The target is a bacterial NAD(P)H-dependent oxidoreductase, or possibly one domain of it. The binding site combines nonpolar loop residues with charged and polar side chains on neighbouring helices and strands.

Target sequence: MKVFIVYAHPEPTSFCAALKNHAVATLEAAGHEVLVSDLYAENFNPVAGRHDFLGVHDPDRFHYQNEQLHAAEGGGFSPELAREQERLQWCDVAILVFPLWWSNLPAILKGWADRVLAYGFAYLDGLRFERGLFKGKRGMVCVTTGGTTERFSPDGVYGPIGPILRPANRGVFEYLGMEVIDPFVAYAAPRVDDDERRQYLSAWEQRLKQL

Starting binder, a 69-residue helical minibinder: SDLDRPPLARSYRRQIEIIREYLDILEADAVADARGEPMPVPSLTAEERATTMRHHRNRVRRLEELEAQ

In silico complex, binder last:
Amino acid sequence: MKVFIVYAHPEPTSFCAALKNHAVATLEAAGHEVLVSDLYAENFNPVAGRHDFLGVHDPDRFHYQNEQLHAAEGGGFSPELAREQERLQWCDVAILVFPLWWSNLPAILKGWADRVLAYGFAYLDGLRFERGLFKGKRGMVCVTTGGTTERFSPDGVYGPIGPILRPANRGVFEYLGMEVIDPFVAYAAPRVDDDERRQYLSAWEQRLKQL
Amino acid sequence: SDLDRPPLARSYRRQIEIIREYLDILEADAVADARGEPMPVPSLTAEERATTMRHHRNRVRRLEELEAQ
């Protein structure tokens, strides 16, 4: 299979980085093709704006969606965006690998979604969910948390992780027509000892082998 | 380097099929509307439907160009 990893962590020695590296090694060893967008290493610009486009559709008023539609019609996205769109189109499975920050995606990964999943490219009028343009692809979250499993229990201070990941799973993957693969969650990632690290990497490896 | 990488192999066939199926629905509505007949799925005004059909036809054209590359 063709697997596209969008990875967002600033520290190359983080456990999030270890999960990304282990995924590449496991998937390639199983004969899959893997591409990685390392957003921090690439200095990916998370800010949507006029720089997303090679030309201008309406020079008098910037309507972001109308500019996206125009760019999609004529191949007018910036090289940075066009590269990400090519990788997404190529893949059978997209995996987001990131730390949970403020109960959400890191800003750089949210910006990737804002800019890359453009109107006219990733969705169009009436084409969403069961009519989504990426039907036949699968999407998966691989997330690390600062909080423990207890804090994300039904009675924990944050509540269950499932609802917290719904903006990614439902709002992005399912919206685009992708099937959602059950998320992989590594709790309390800054505090894992060597045994916990090995257990998480082993569990992650087993999940990846079932793709 | 990234500049030396071969182009990624891609297929747009499923997306073209998805769009064409939706265009068939919109075309059936347009034909019924032009005849003064009840539309099977009256969800759009005539102007909204024409705009939507134009966007979808433009997208199919672009996807067919990309598939030919």
């Amino acid at each position: 299979m063709k697997v596209f990893i969008v990875y967002a962590h600033p520290e190359p020695t983080s456990f999030c980085a270890a999960l990304k590296n282990h995924a590449v090694a496991t998937l390639e060893a199983a004969g899959h093709e893997v591409l990685v967008s390392d957003l921090y290493a690439e200095n990916f610009n998370p800010v949507a704006g006029r720089h997303d486009f090679l030309g201008v559709h309406d020079p008098d008023r910037f309507h972001y969606q109308n500019e996206q539609l125009h760019a999609a019609e004529g191949g007018g996205f910036s090289p940075e965006l066009a590269r990400e769109q090519e990788r997404l189109q190529w893949c059978d499975v997209a995996i987001l690998v990131f730390p949970l920050w403020w109960s959400n995606l890191p800003a750089i990964l949210k910006g990737w979604a804002d800019r890359v999943l453009a109107y006219g490219f990733a969705y169009l009028d009436g084409l969403r969910f069961e009519r989504g343009l990426f039907k036949g692809k699968r999407g998966m979250v691989c997330v690390t948390t600062g909080g423990t499993t207890e804090r994300f229990s039904p009675d924990g201070v944050y509540g269950p992780i499932g609802p917290i990941l719904r903006p990614a799973n439902r709002g992005v993957f399912e919206y685009l027509g992708m099937e959602v693969i059950d998320p992989f969650v590594a709790y309390a990632a800054p505090r894992v000892d060597d045994d916990e690290r090995r257990q998480y990497l082993s569990a992650w490896e087993q999940r990846l082998k079932q793709l | 380097s990234d500049l030396d990488r071969p182009p990624l192999a891609r297929s747009y066939r499923r997306q073209i099929e998805i769009i064409r199926e939706y265009l068939d629905i919109l075309e059936a509505d347009a034909v019924a509307d032009a005849r003064g007949e009840p539309m099977p799925v009256p969800s759009l005004t005539a102007e909204e439907r024409a705009t939507t059909m134009r966007h979808h036809r433009n997208r199919v054209r672009r996807l067919e160009e990309l598939e030919a590359q």

All structures here, and all gains, losses and ties, are computed rather than measured. Each mutant is compared with the parent, the best design so far.

## Mutant 1

Both positions in R5->F/R10->L lie in binder helix 1. R5 sits near the like-charged target R87, while R10 lies against target Q89 and W90 and forms a salt bridge with E86. Is the pair harmful or helpful?

It is predicted to be very harmful, leaving no reliable pose. Losing the salt bridge may matter, but the edits cannot be separated.

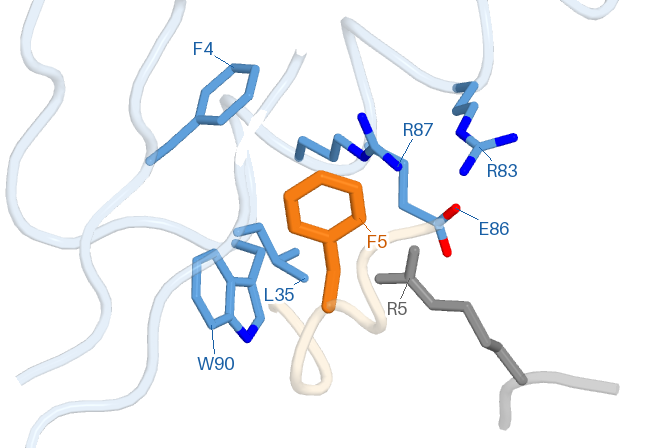
Close-up of R5->F near target E86, R87 and W90, with the old side chain gray, the new one orange and target residues blue. These views use one predicted model apiece and draw its polar contacts as dashes; the text goes by what most predictions agree on, which may be fewer bonds.

## Mutant 2

Binder Y22, in helix 1, rests on target G126, L127 and R131. H56, in helix 2, contacts target L124, D125 and L127 and hydrogen-bonds to the D125 backbone. Would binding stay the same with Y22->L/H56->L?

No, predicted binding falls sharply, and the pose shifts. L22 meets target R131 and L133, while L56 keeps only L124 and L127. Leucine cannot make histidine's hydrogen bond, though either edit could be responsible.

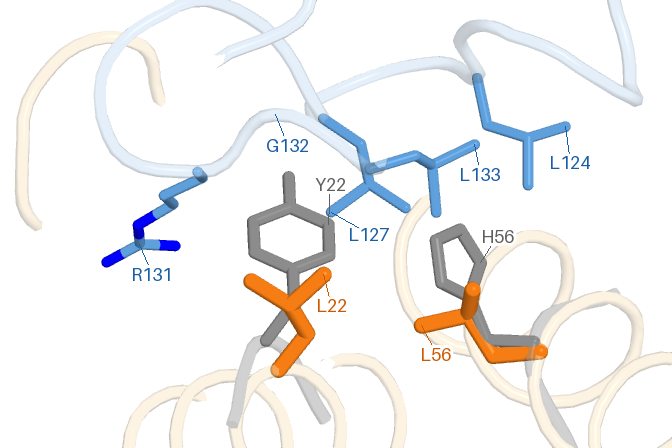
Close-up of Y22->L/H56->L with target L124, L127, R131 and L133.

## Mutant 3

Binder D2, in the N-terminal loop, only grazes target R83. How does D2->G affect recognition?

Modelled recognition is essentially unchanged. Glycine makes no lasting contact, suggesting that the aspartate contributes little. The parent stays.

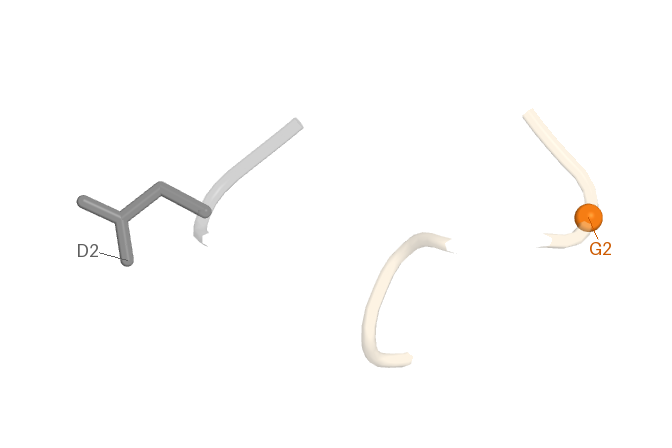
Close-up of D2->G, with no target residue near enough to draw.

## Mutant 4

R5->K keeps the positive charge that helix 1 holds near target R87. Would you expect it to destabilise the complex?

No, predicted stability stays about the same. Lysine finds no steady partner, so this position probably offers little grip. The edit is not kept.

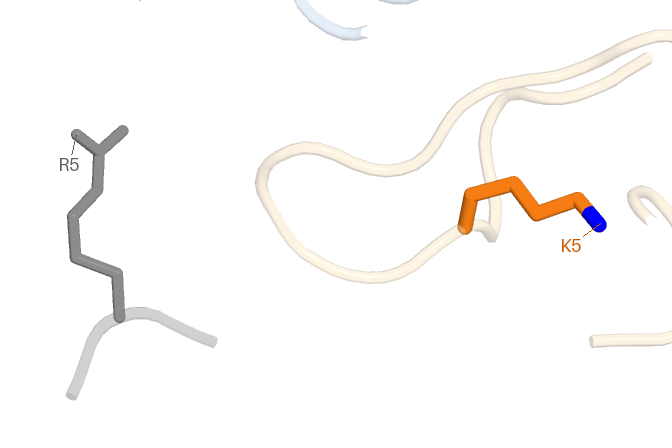
Close-up of R5->K, with no target residue in drawing range.

## Mutant 5

Binder I18, in helix 1, leans on target L133. Does I18->F sacrifice binding strength?

No, predicted strength improves, and this becomes the parent. The longer side chain reaches target K135, perhaps resting on its hydrocarbon stem. Binder L3 also takes over from L8 against target L35 and R87, so the gain may not be purely local.

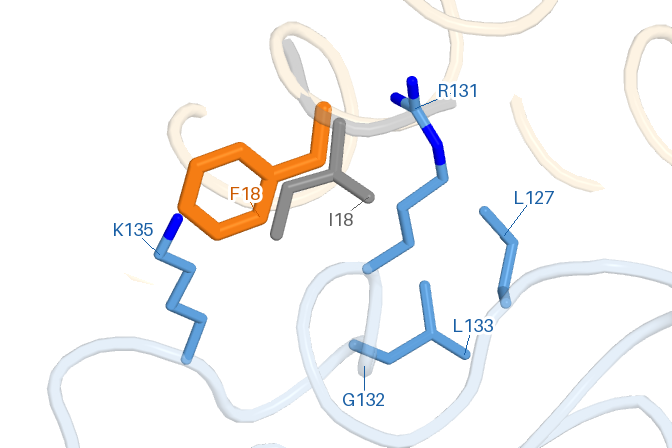
Close-up of I18->F with target R131, L133 and K135.

## Mutant 6

V41->F/H56->L changes a binder loop residue with no steady target contact and the histidine that hydrogen-bonds to target D125. Does it help or harm the complex?

The predicted harm is large, and no dependable pose emerges. H56->L is the likelier cause, since it removes an interface bond and also appears in mutant 2, but it is never tested alone.

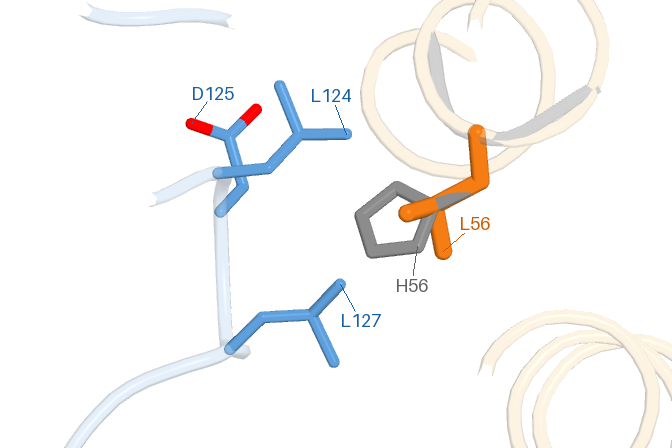
Close-up of H56->L with target L124, D125 and L127.

## Mutant 7

Y22->W enlarges the binder ring lying on target G126, L127 and R131. If this were the only difference from the parent, would binding hold steady?

No, computed binding drops steeply, with no convincing pose. The spot seems to need a particular shape, which an aromatic ring alone does not guarantee.

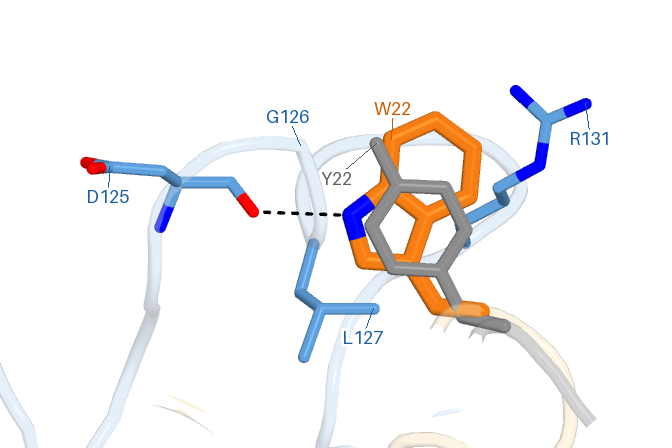
Close-up of Y22->W with target G126, L127 and R131.

## Mutant 8

Binder P40 is a loop residue without steady target contact. R59, in helix 2, touches target L124 and hydrogen-bonds to the backbones of A72 and G120. What does P40->S/R59->I do to recognition?

Predicted recognition improves, and both edits carry forward. I59 nestles against target L69, A72, E73, G120 and L124, while S40 stays off the interface. Nonpolar packing plausibly outweighs the lost hydrogen bonds, although neither edit is isolated. Binder L8 also regains target L35 and R87 from L3.

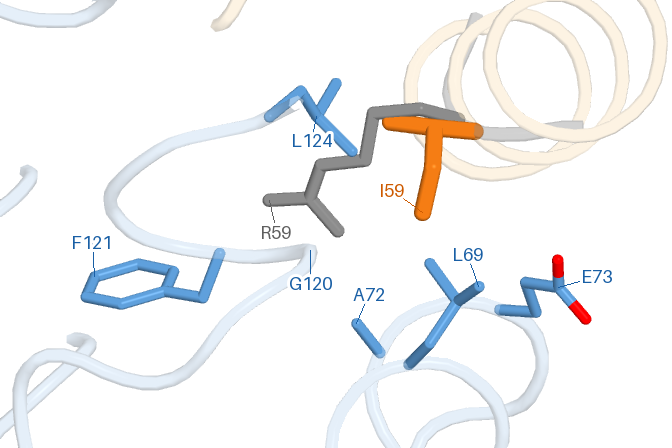
Close-up of R59->I with target L69, A72, E73, G120 and L124.

## Mutant 9

Binder F18 now rests on target L133 and K135. Is F18->R likely to destabilise the complex?

No, modelled stability is about level, and the parent stays. Arginine only brushes these residues and their neighbours, and binder Q15 loses its hydrogen bond to the target L133 backbone. The contacts do not explain the tie, but a ring appears optional here.

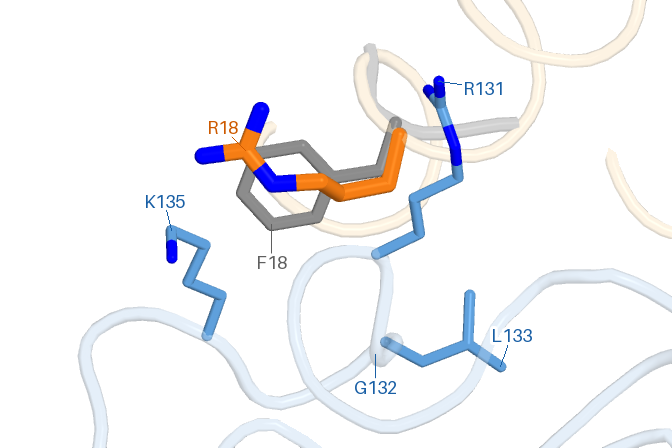
Close-up of F18->R with target R131, G132, L133 and K135.

## Mutant 10

Binder R14, in helix 1, skims target K135 and G136, while loop residue P42 has no steady contact. Does R14->E/P42->G cost binding strength?

No, predicted strength rises, making this the parent. E14 only grazes target K135, but a negative charge may suit that lysine better. G42 remains off the interface, yet could contribute by changing the loop. Meanwhile, binder S1 hydrogen-bonds to target E86, and L3 returns to E86 and R87.

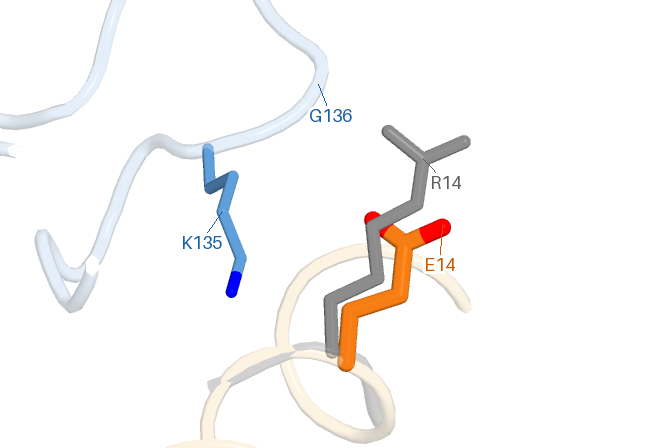
Close-up of R14->E with target K135 and G136.

## Mutant 11

Binder L3, in the N-terminal loop, now lies against target L35, E86, R87 and W90, and Y22 still covers G126, L127 and R131. Is L3->V/Y22->I helpful or harmful?

It is very harmful in the prediction, which yields no trustworthy pose. Both replacements are smaller and branch near the backbone, so either might fall short of its partners.

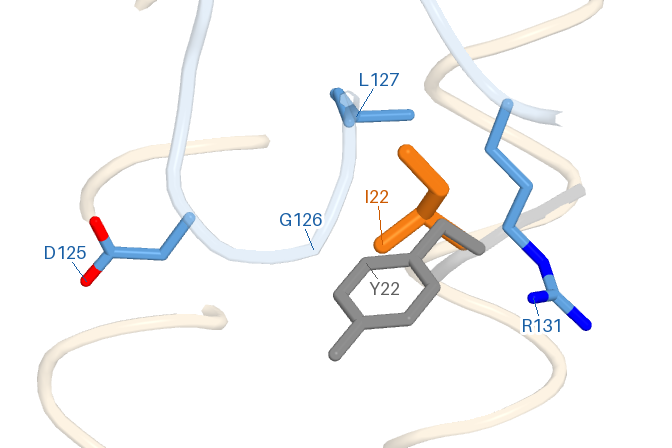
Close-up of Y22->I with target G126, L127 and R131.

## Mutant 12

L3->Y/I59->Y puts tyrosines where binder L3 meets target L35 and W90, and where I59 meets L69, A72 and L124. Would binding match the parent's?

No, expected binding is far weaker, and the pose is uncertain. A broad, rigid ring may crowd position 59, which accepts isoleucine or flexible arginine, but L3->Y could also be to blame.

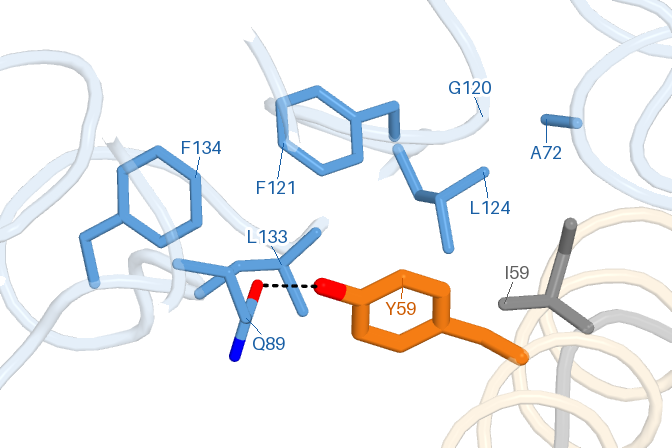
Close-up of I59->Y with target A72, G120, F121 and L124.

## Mutant 13

Binder loop residue D4 forms a salt bridge with target K2, close to the like-charged E33. Helix residue E14 grazes target K135. How does recognition respond to D4->E/E14->P?

Predicted recognition suffers. Neither new residue holds a steady contact, and binder S1 and L3 let go of target E86. The longer acid may be misplaced for the salt bridge, or proline may disturb helix 1.

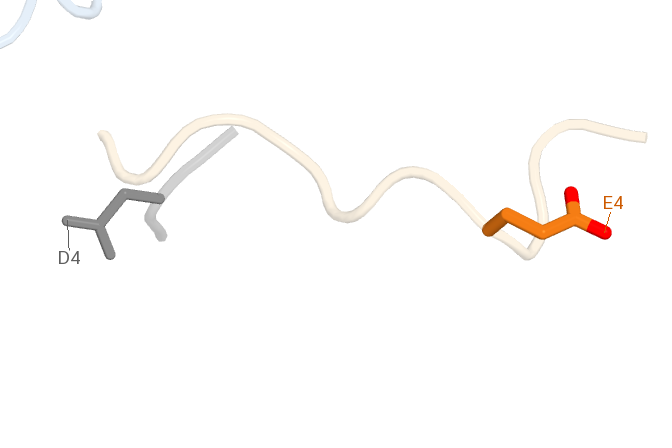
Close-up of D4->E, with no target residue close enough to show.

## Mutant 14

Y22->Q puts a flexible amide where the binder's ring meets target G126, L127 and R131. Would you expect a less stable complex?

Yes, predicted stability falls greatly, and no credible pose remains. Polarity alone apparently cannot replace tyrosine's fit against this loop.

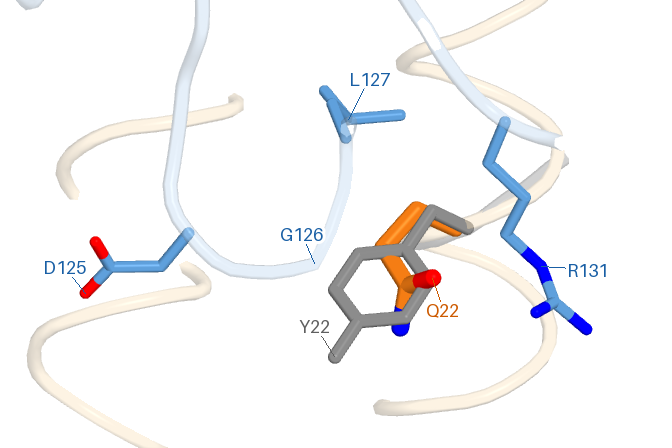
Close-up of Y22->Q with target G126, L127 and R131.

## Mutant 15

Binder S1, at the N-terminus, hydrogen-bonds to target E86, and R62, in helix 2, lies against E73. Does S1->Y/R62->I give up binding strength?

Yes, a great deal in the model, which finds no secure pose. Removing a positive charge beside a glutamate is a plausible cause, as is added bulk at the terminus.

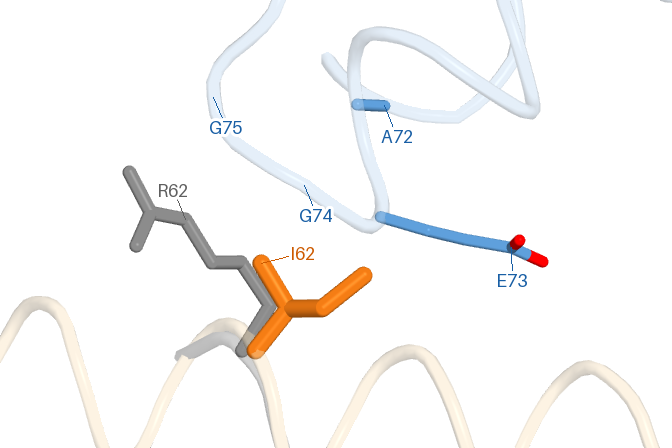
Close-up of R62->I with target A72, E73, G74 and G75.

## Mutant 16

Y12->A/Y22->F trims the helix 1 tyrosines, which touch target Q89 and the G126, L127 and R131 patch respectively. Is it harmful or helpful?

The pair is predicted to be very harmful, with no well-defined pose. Position 22 may need its hydroxyl, though no hydrogen bond is evident there. Losing the Y12 ring could equally explain the result.

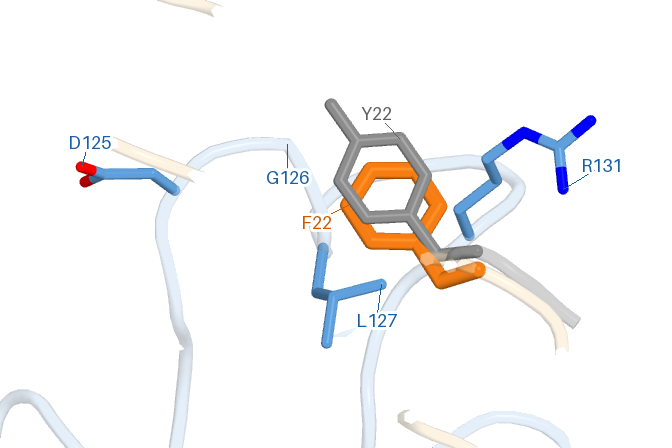
Close-up of Y22->F with target G126, L127 and R131.

## Mutant 17

Binder I19, in helix 1, sits among target L124, L127 and L133. With I19->V alone, would binding remain the same?

No, predicted binding decreases sharply, and the pose becomes unreliable. Valine is just one carbon smaller, suggesting that this leucine cluster needs a close fit.

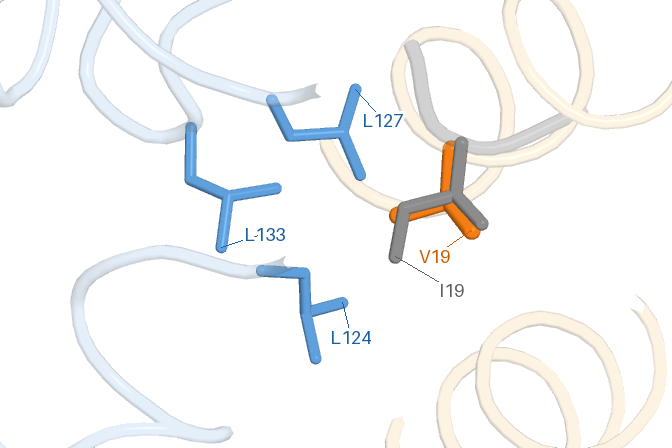
Close-up of I19->V with target L124, L127 and L133.

## What the target wants

The best design is mutant 10, carrying R14->E/I18->F/P40->S/P42->G/R59->I. It is predicted to bind far better than the starting binder, with a confidently modelled interface.

Final sequence: SDLDRPPLARSYREQIEFIREYLDILEADAVADARGEPMSVGSLTAEERATTMRHHRNIVRRLEELEAQ

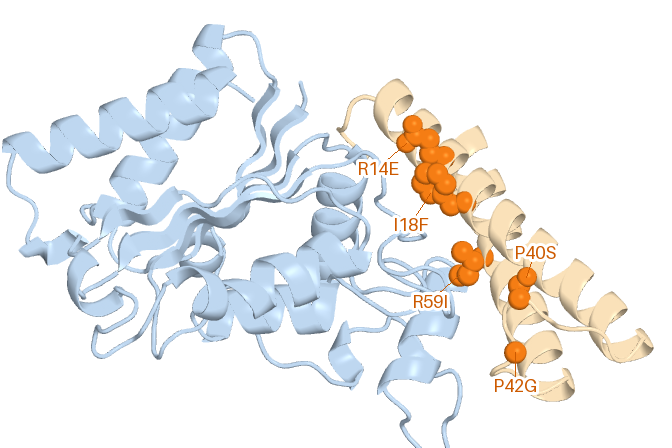
The final complex, with the target pale blue, the binder pale orange and side chains that differ from the start as orange spheres.

The predictions favor close packing on the target loop from L124 to L133. Single edits give the clearest guidance: keep isoleucine at binder position 19 and tyrosine at 22, and use a longer side chain, phenylalanine or arginine, at 18.

Paired edits suggest, less firmly, histidine at 56 for the target D125 backbone, compact nonpolar isoleucine at 59, arginine at 62 beside target E73, and glutamate at 14 near K135. They also support leucine at 3 against target L35 and W90, and aspartate at 4 beside K2. Binder S11 and Q15 hydrogen-bond to target Q89 but are untested, while positions 2 and 5 tolerate the mild changes tried.

Avoid shrinking I19 or replacing Y22, and be wary of leucine at 56, a bulky ring at 59 and proline within helix 1.